The target was a BrnT family toxin from Alphaproteobacteria.

Target sequence: MKIGFDEAKSERNRRERGFGFELAYQFDFETAVIVPDDRCNYGEERSRAFGRIVGLPFCVVFTMRSGVLRVISMRRVHIKEAKAHGI

Starting binder sequence: GEVLTSTAPASATEDEIAAEVRRALAERGYDVTGKLIMDQDRQGDRVIVDVFRPDGTPVALVILPLQ

In silico complex, binder last:
């Protein structure tokens, strides 16, 4: 799977949350619960993937562009939110 | 999640967007006295900001047309 992302956004995430978007390479997309991100009209289809990295719950917001999964944002999720999404 | 709309000048910096988001949340009664984590996504004529508390709790999505 090819993964892409904006490096400046990834570096900001590292400063704010302690990890960059390269961590998405360890995210288990195959077993993730994926829902549309329809909170607004983004002008493209966006999805939220709720899944795990080494057993820990994460949410990855992404879009697909020409066979590349583009990471838009990535965060840890609290156990309550993980349970609400079935992971 | 709550979805809110505000506005900002097209010249707004990331810090100015963050300040406006905090102001808009306060106007709607959110507690904004502590740190907030804001994922900003600038898309041409608007910025979309997803807001979280430091513990990961979602707060709101704020959409800001740029003027």
């Amino acid at each position: 799977m090819k993964i892409g992302f904006d490096e400046a956004k990834s570096e900001r995430n590292r400063r704010e949350r302690g990890f960059g978007f390269e961590l998405a390479y360890q995210f288990d997309f195959e077993t993730a619960v994926i829902v549309p991100d329809d909170r607004c009209n983004y002008g493209e289809e966006r999805s939220r993937a709720f899944g795990r990295i080494v057993g820990l719950p994460f949410c990855v917001v992404f879009t697909m562009r020409s066979g590349v999964l583009r990471v838009i944002s990535m965060r840890r999720v609290h156990i309550k939110e993980a349970k609400a999404h079935g992971i | 999640g709550e979805v809110l709309t505000s506005t900002a000048p097209a010249s707004a910096t990331e810090d100015e967007i963050a300040a406006e988001v905090r102001r808009a949340l306060a106007e709607r009664g959110y507690d904004v006295t502590g740190k907030l984590i804001m994922d900003q996504d600038r898309q041409g004529d608007r910025v979309i900001v997803d807001v979280f508390r430091p513990d990961g709790t979602p707060v709101a999505l704020v959409i800001l047309p740029l003027q």

All structures and binding outcomes here are predictions from computer models of the complex, not measurements.

## Variant 1: E14R+Q43E

E14R+Q43E was expected to weaken the complex greatly. In the starting design, which served as the first template, binder E14 in helix 1 formed a salt bridge with target R12, and Q43 in strand 2 hydrogen-bonded to the backbone of target Y42. The variant could not be placed reliably on the target. Either substitution might have introduced repulsion, R14 with target R12 or E43 with target E44, but their effects could not be separated.

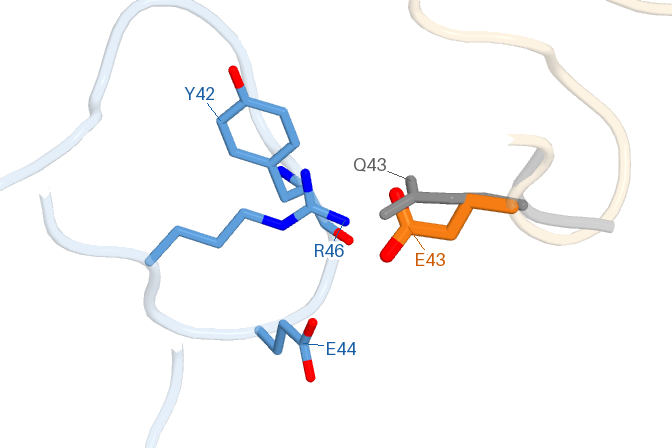
Q43E overlaid on the template's pose, with the old side chain in gray, the new one in orange and target Y42, E44 and R46 in blue. Here and below, any dashes link polar atoms that lie close in one sampled model; the description keeps to bonds found in a majority of the models.

## Variant 2: L61M

With L61M, predicted binding stayed about level. Leucine in binder strand 4 rested against target R39 and C40, and methionine, similarly sized and hydrophobic, did the same. The template was kept.

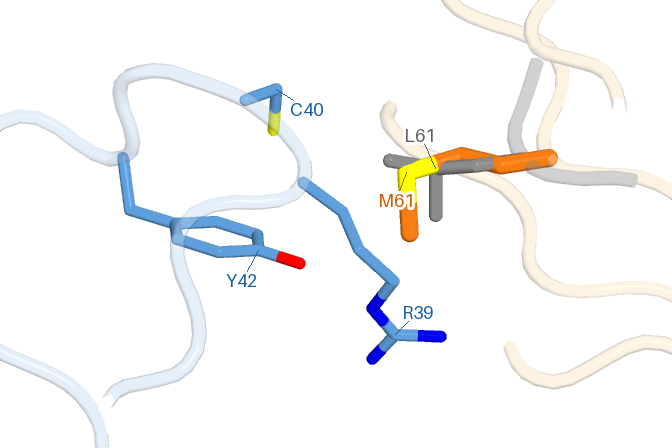
L61M beside target R39, C40 and Y42.

## Variant 3: F52E

Here F52E lowered predicted binding. The phenylalanine in binder strand 3 had lain against target R75, whereas glutamate formed a salt bridge with target R17. Some packing appeared elsewhere, but binder E14, Q43 and L61 lost contacts with target R12, Y42 and R39, respectively. The new ion pair apparently did not make up for a flat ring against arginine, and F52 stayed.

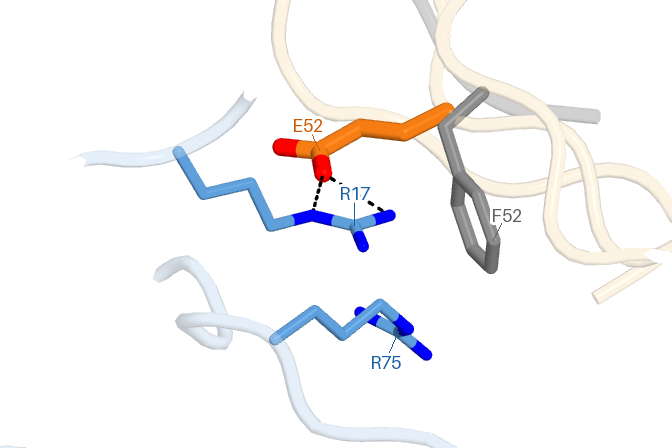
F52E with target R17 and R75.

## Variant 4: Q43A

The Q43A variant was predicted to bind about as strongly as the template. Alanine gave up the hydrogen bond to the target Y42 backbone and only grazed that residue, suggesting that the bond contributed little. The substitution was not adopted.

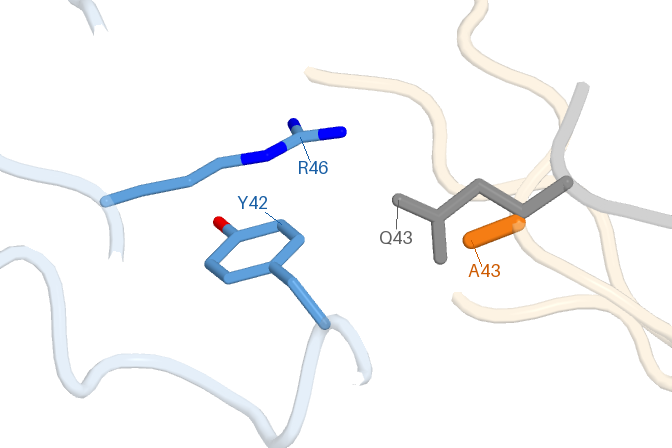
Q43A near target Y42 and R46.

## Variant 5: I48F

The I48F complex was modelled as tighter than the template's. Both side chains, in binder strand 3, sat against target C40 and Y42, but the broader aromatic ring may have fitted that loop better. Binder D41 also gained packing with target I72, although it moved close to the like-charged target E44, and binder Q43 lost its hydrogen bond. This variant became the template.

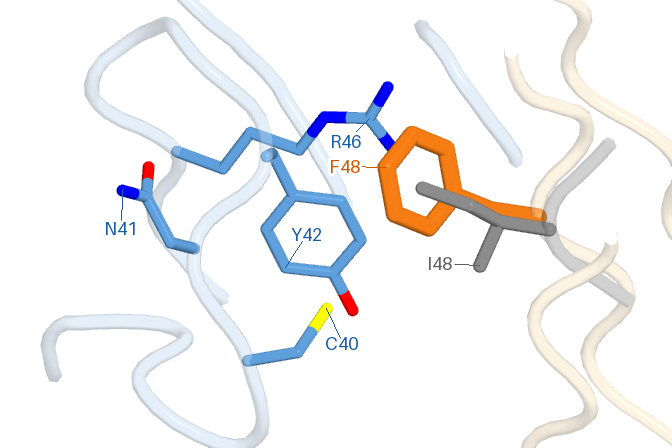
I48F with target C40, N41, Y42 and R46.

## Variant 6: F52P+L61F

F52P+L61F was expected to weaken the complex severely. No dependable pose emerged to compare with the template, where binder F52 met target R75 and binder L61 met target R39 and C40. Proline removes the aromatic ring and suits strands poorly, while phenylalanine at 61 could have caused crowding. Either might have been responsible, and neither was kept.

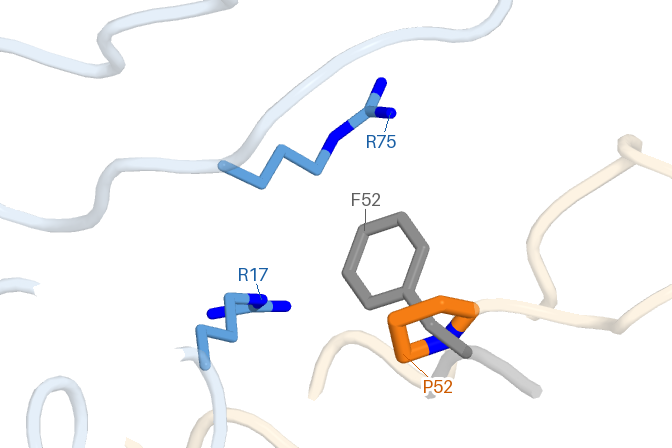
F52P overlaid on the template's pose, with target R17 and R75.

## Variant 7: D39K+I63L

Predicted binding fell sharply with D39K+I63L. In the template, D39 in binder strand 2 paired with target R17 and touched S73, while I63 in strand 4 contacted target C40. The variant's position on the target was uncertain. Lysine facing arginine was a plausible cause, though the reshaped side chain at 63 could also have mattered. Both were discarded.

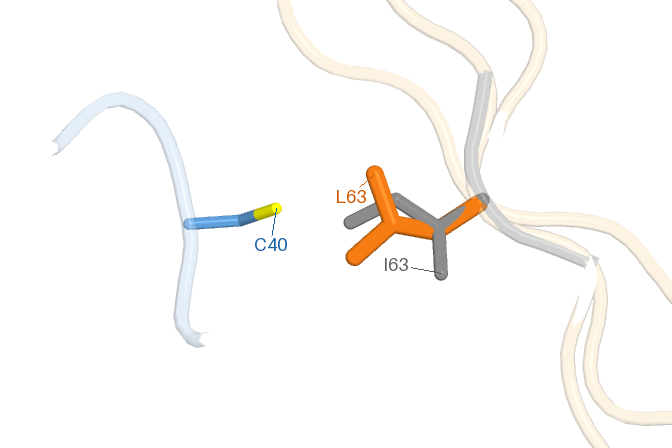
I63L overlaid on the template's pose, next to target C40.

## Variant 8: F48L

Here F48L greatly lowered predicted binding. Leucine still contacted target C40 and Y42, and the side effects of I48F were reversed: binder Q43 regained its hydrogen bond, and binder D41 drew away from target E44 and I72. These changes did not explain so large a drop, although hydrophobicity alone seemed insufficient at 48. Phenylalanine was retained.

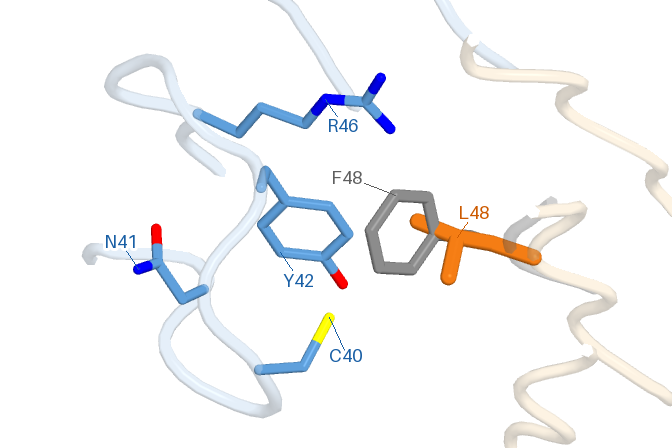
F48L with target C40, N41, Y42 and R46.

## Variant 9: D39E

The D39E variant was predicted to bind far less strongly. Glutamate kept the charge with which binder D39 paired with target R17, yet the complex could not be modelled with confidence. One extra methylene may have been too much for the space by target R17 and S73, so aspartate remained.

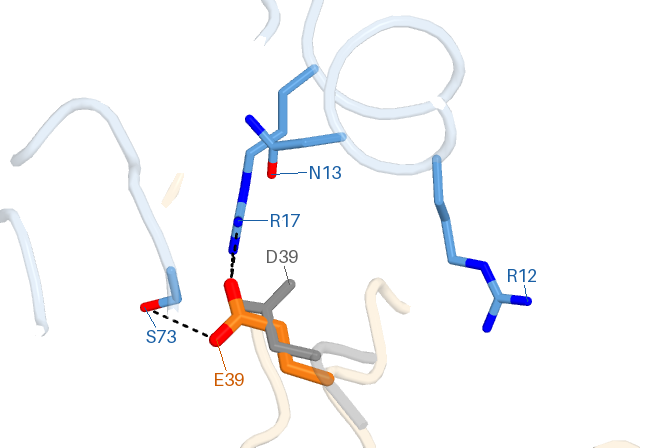
D39E with target R12, N13, R17 and S73.

## Variant 10: G56D

The complex with G56D was computed to be tighter than the template's. Glycine in this binder loop had only brushed target R75. Aspartate lay against target R17 and R75, formed a salt bridge with R17 and hydrogen-bonded to the R76 backbone. Neighboring binder T57 also gained a hydrogen bond to target H78. An acid probably suited this arginine-rich patch, and here it was added without sacrificing F52. G56D joined I48F in the template.

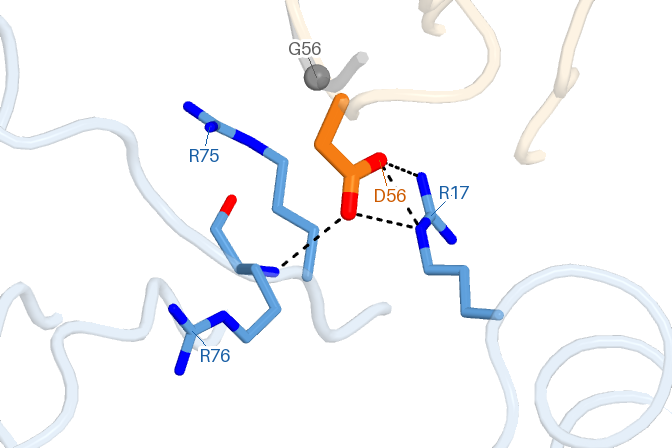
G56D among target R17, R75 and R76.

## Variant 11: F52N

F52N was expected to weaken the complex greatly. Asparagine traded the ring's contact with target R75 for a hydrogen bond to target R17, while binder D56 lost its packing and salt bridge with that same arginine. Binder R46 also lost its hydrogen bond to the target N41 backbone, despite new packing by binder V3 and F48 along that loop. As with glutamate, a polar link to R17 seemed a poor exchange for the ring, which was kept.

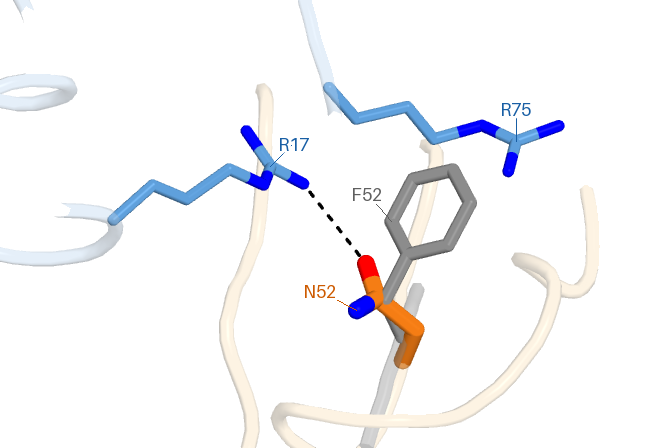
F52N with target R17 and R75.

## Variant 12: I37F+Q40F

Predicted binding barely moved with I37F+Q40F, both in binder strand 2. F37 lay against target E16 and R17, as isoleucine had. Q40 had hardly reached target K9, whereas F40 made a backbone hydrogen bond to it and leaned on target R12. Binder Q43 also engaged target E44. The added contacts brought no net predicted gain, and the template was unchanged.

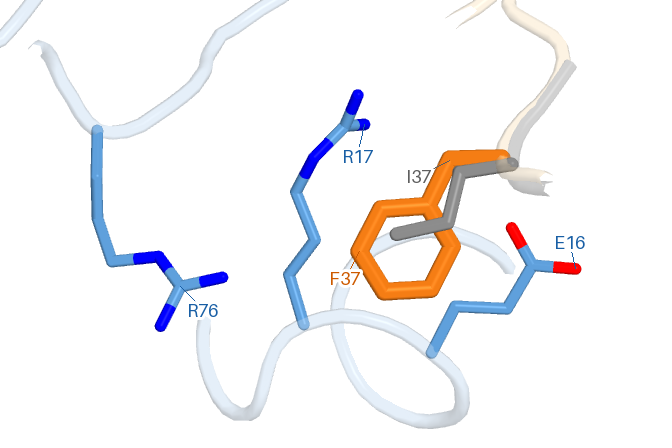
I37F with target E16, R17 and R76.

## Variant 13: Q43A

Here Q43A, tried on the template carrying I48F+G56D, again kept predicted binding steady. The glutamine now only skimmed target Y42, E44 and R46, so there was apparently little to lose. Alanine stayed in marginal contact with Y42 and was not adopted.

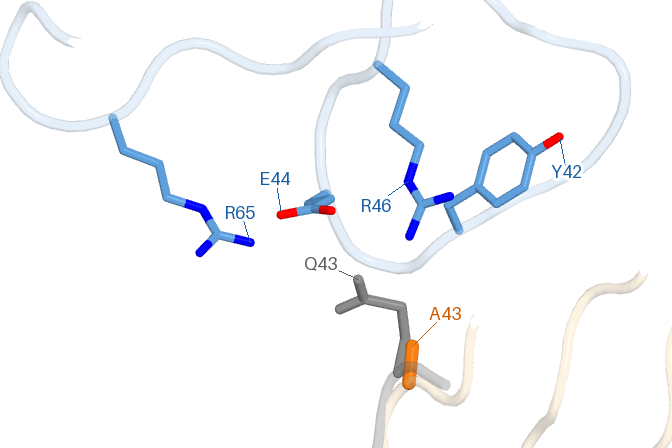
Q43A near target Y42, E44, R46 and R65.

## Variant 14: E14R+Q43I

The E14R+Q43I variant was predicted to bind more strongly. Isoleucine settled against target Y42 and E44, where glutamine had made little contact, and binder R46 gained a hydrogen bond to the Y42 backbone. R14 still touched target R12, but the salt bridge gave way to like charges in close proximity. The contacts pointed to I43 as the likelier source of the gain, although neither substitution was tested alone. Both entered the template, showing that E14R could be accommodated in this setting.

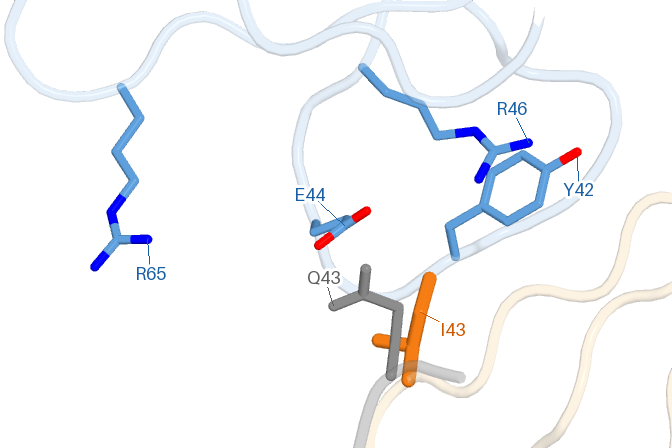
Q43I with target Y42, E44, R46 and R65.

## Variant 15: D50W

The D50W complex was modelled as far weaker than the template's, and its geometry was unresolved. D50 in binder strand 3 had formed a salt bridge with target R39. Tryptophan removed the charge and added considerable bulk, either of which could have disrupted the fit. D50 was kept.

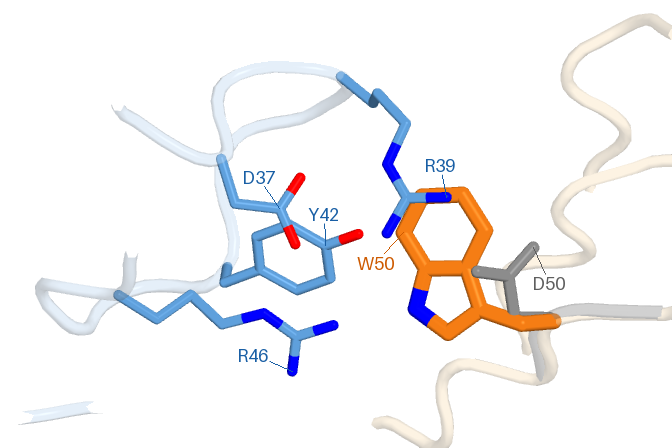
D50W overlaid on the template's pose, with target D37, R39, Y42 and R46.

## Variant 16: F48T

F48T was expected to weaken the complex substantially. Where phenylalanine had contacted target C40 and Y42, the small, polar threonine held no consistent contact, and the binder shifted on the target. Binder I43 lost its packing with target E44, and binder R46 and T57 lost hydrogen bonds to target Y42 and H78. The ring therefore seemed to help position the whole binder, and it stayed.

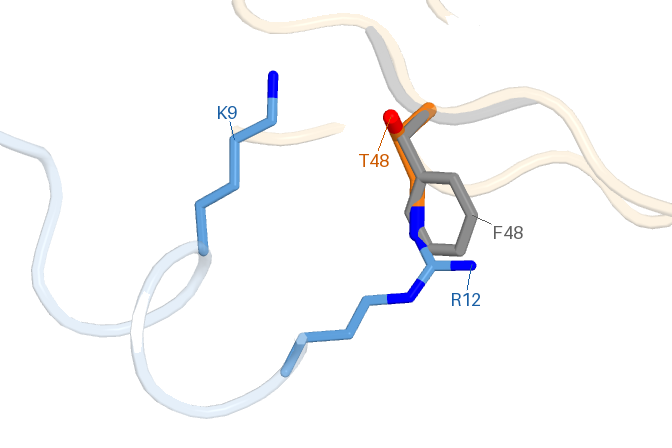
F48T with the template overlaid on the variant's pose, showing target K9 and R12.

## Variant 17: I43M

Predicted binding dropped steeply with I43M. Isoleucine had lain against target Y42 and E44, while the methionine variant yielded no trustworthy pose. A compact, β-branched residue may have suited this strand better than a long, flexible one. That account is incomplete, since glutamine and alanine were tolerated in earlier templates. I43 was retained.

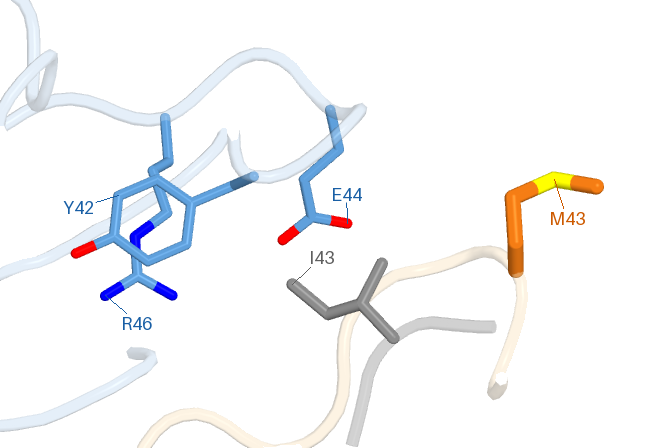
I43M overlaid on the template's pose, with target Y42, E44 and R46.

## Final design

The best design was variant 14, which differed from the start by E14R+Q43I+I48F+G56D. It was predicted to bind far better than the starting binder, and its interface was modelled with confidence.

Final binder sequence: GEVLTSTAPASATRDEIAAEVRRALAERGYDVTGKLIMDQDRIGDRVFVDVFRPDDTPVALVILPLQ

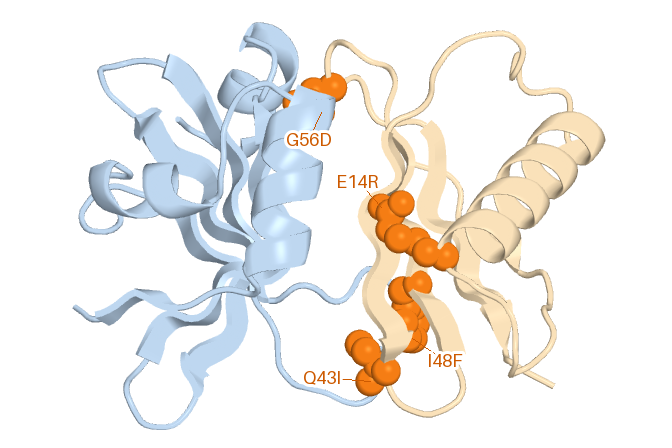
The final complex, with the target in pale blue, the binder in pale orange and side chains that differ from the start as orange spheres.

## What the predictions favored

At the target's R39–E44 loop, the predictions favored closely fitted hydrophobic side chains. Binder F48 against target C40 and Y42 outperformed isoleucine, leucine and threonine. Binder L61 and I63 also covered C40, with methionine tolerated at 61. Isoleucine at 43, adopted together with R14, met target Y42 and E44, while binder R46 hydrogen-bonded to the loop's backbone.

Facing the target's basic residues, the favored design used aspartates: binder D39 and D56 for target R17, D50 for target R39, and D41, never varied, for target K9 and R46. Target R75 was best served by the ring of binder F52, with D56 alongside and T57 reaching target H78. The salt bridge from binder position 14 to target R12 appeared dispensable.

The predictions argued against replacing either aromatic ring, lengthening D39 even with its charge preserved, putting tryptophan at 50, or exchanging I43 for methionine. Extra contacts alone did not ensure better predicted binding, and the accepted variants all left F52 and the existing aspartates in place.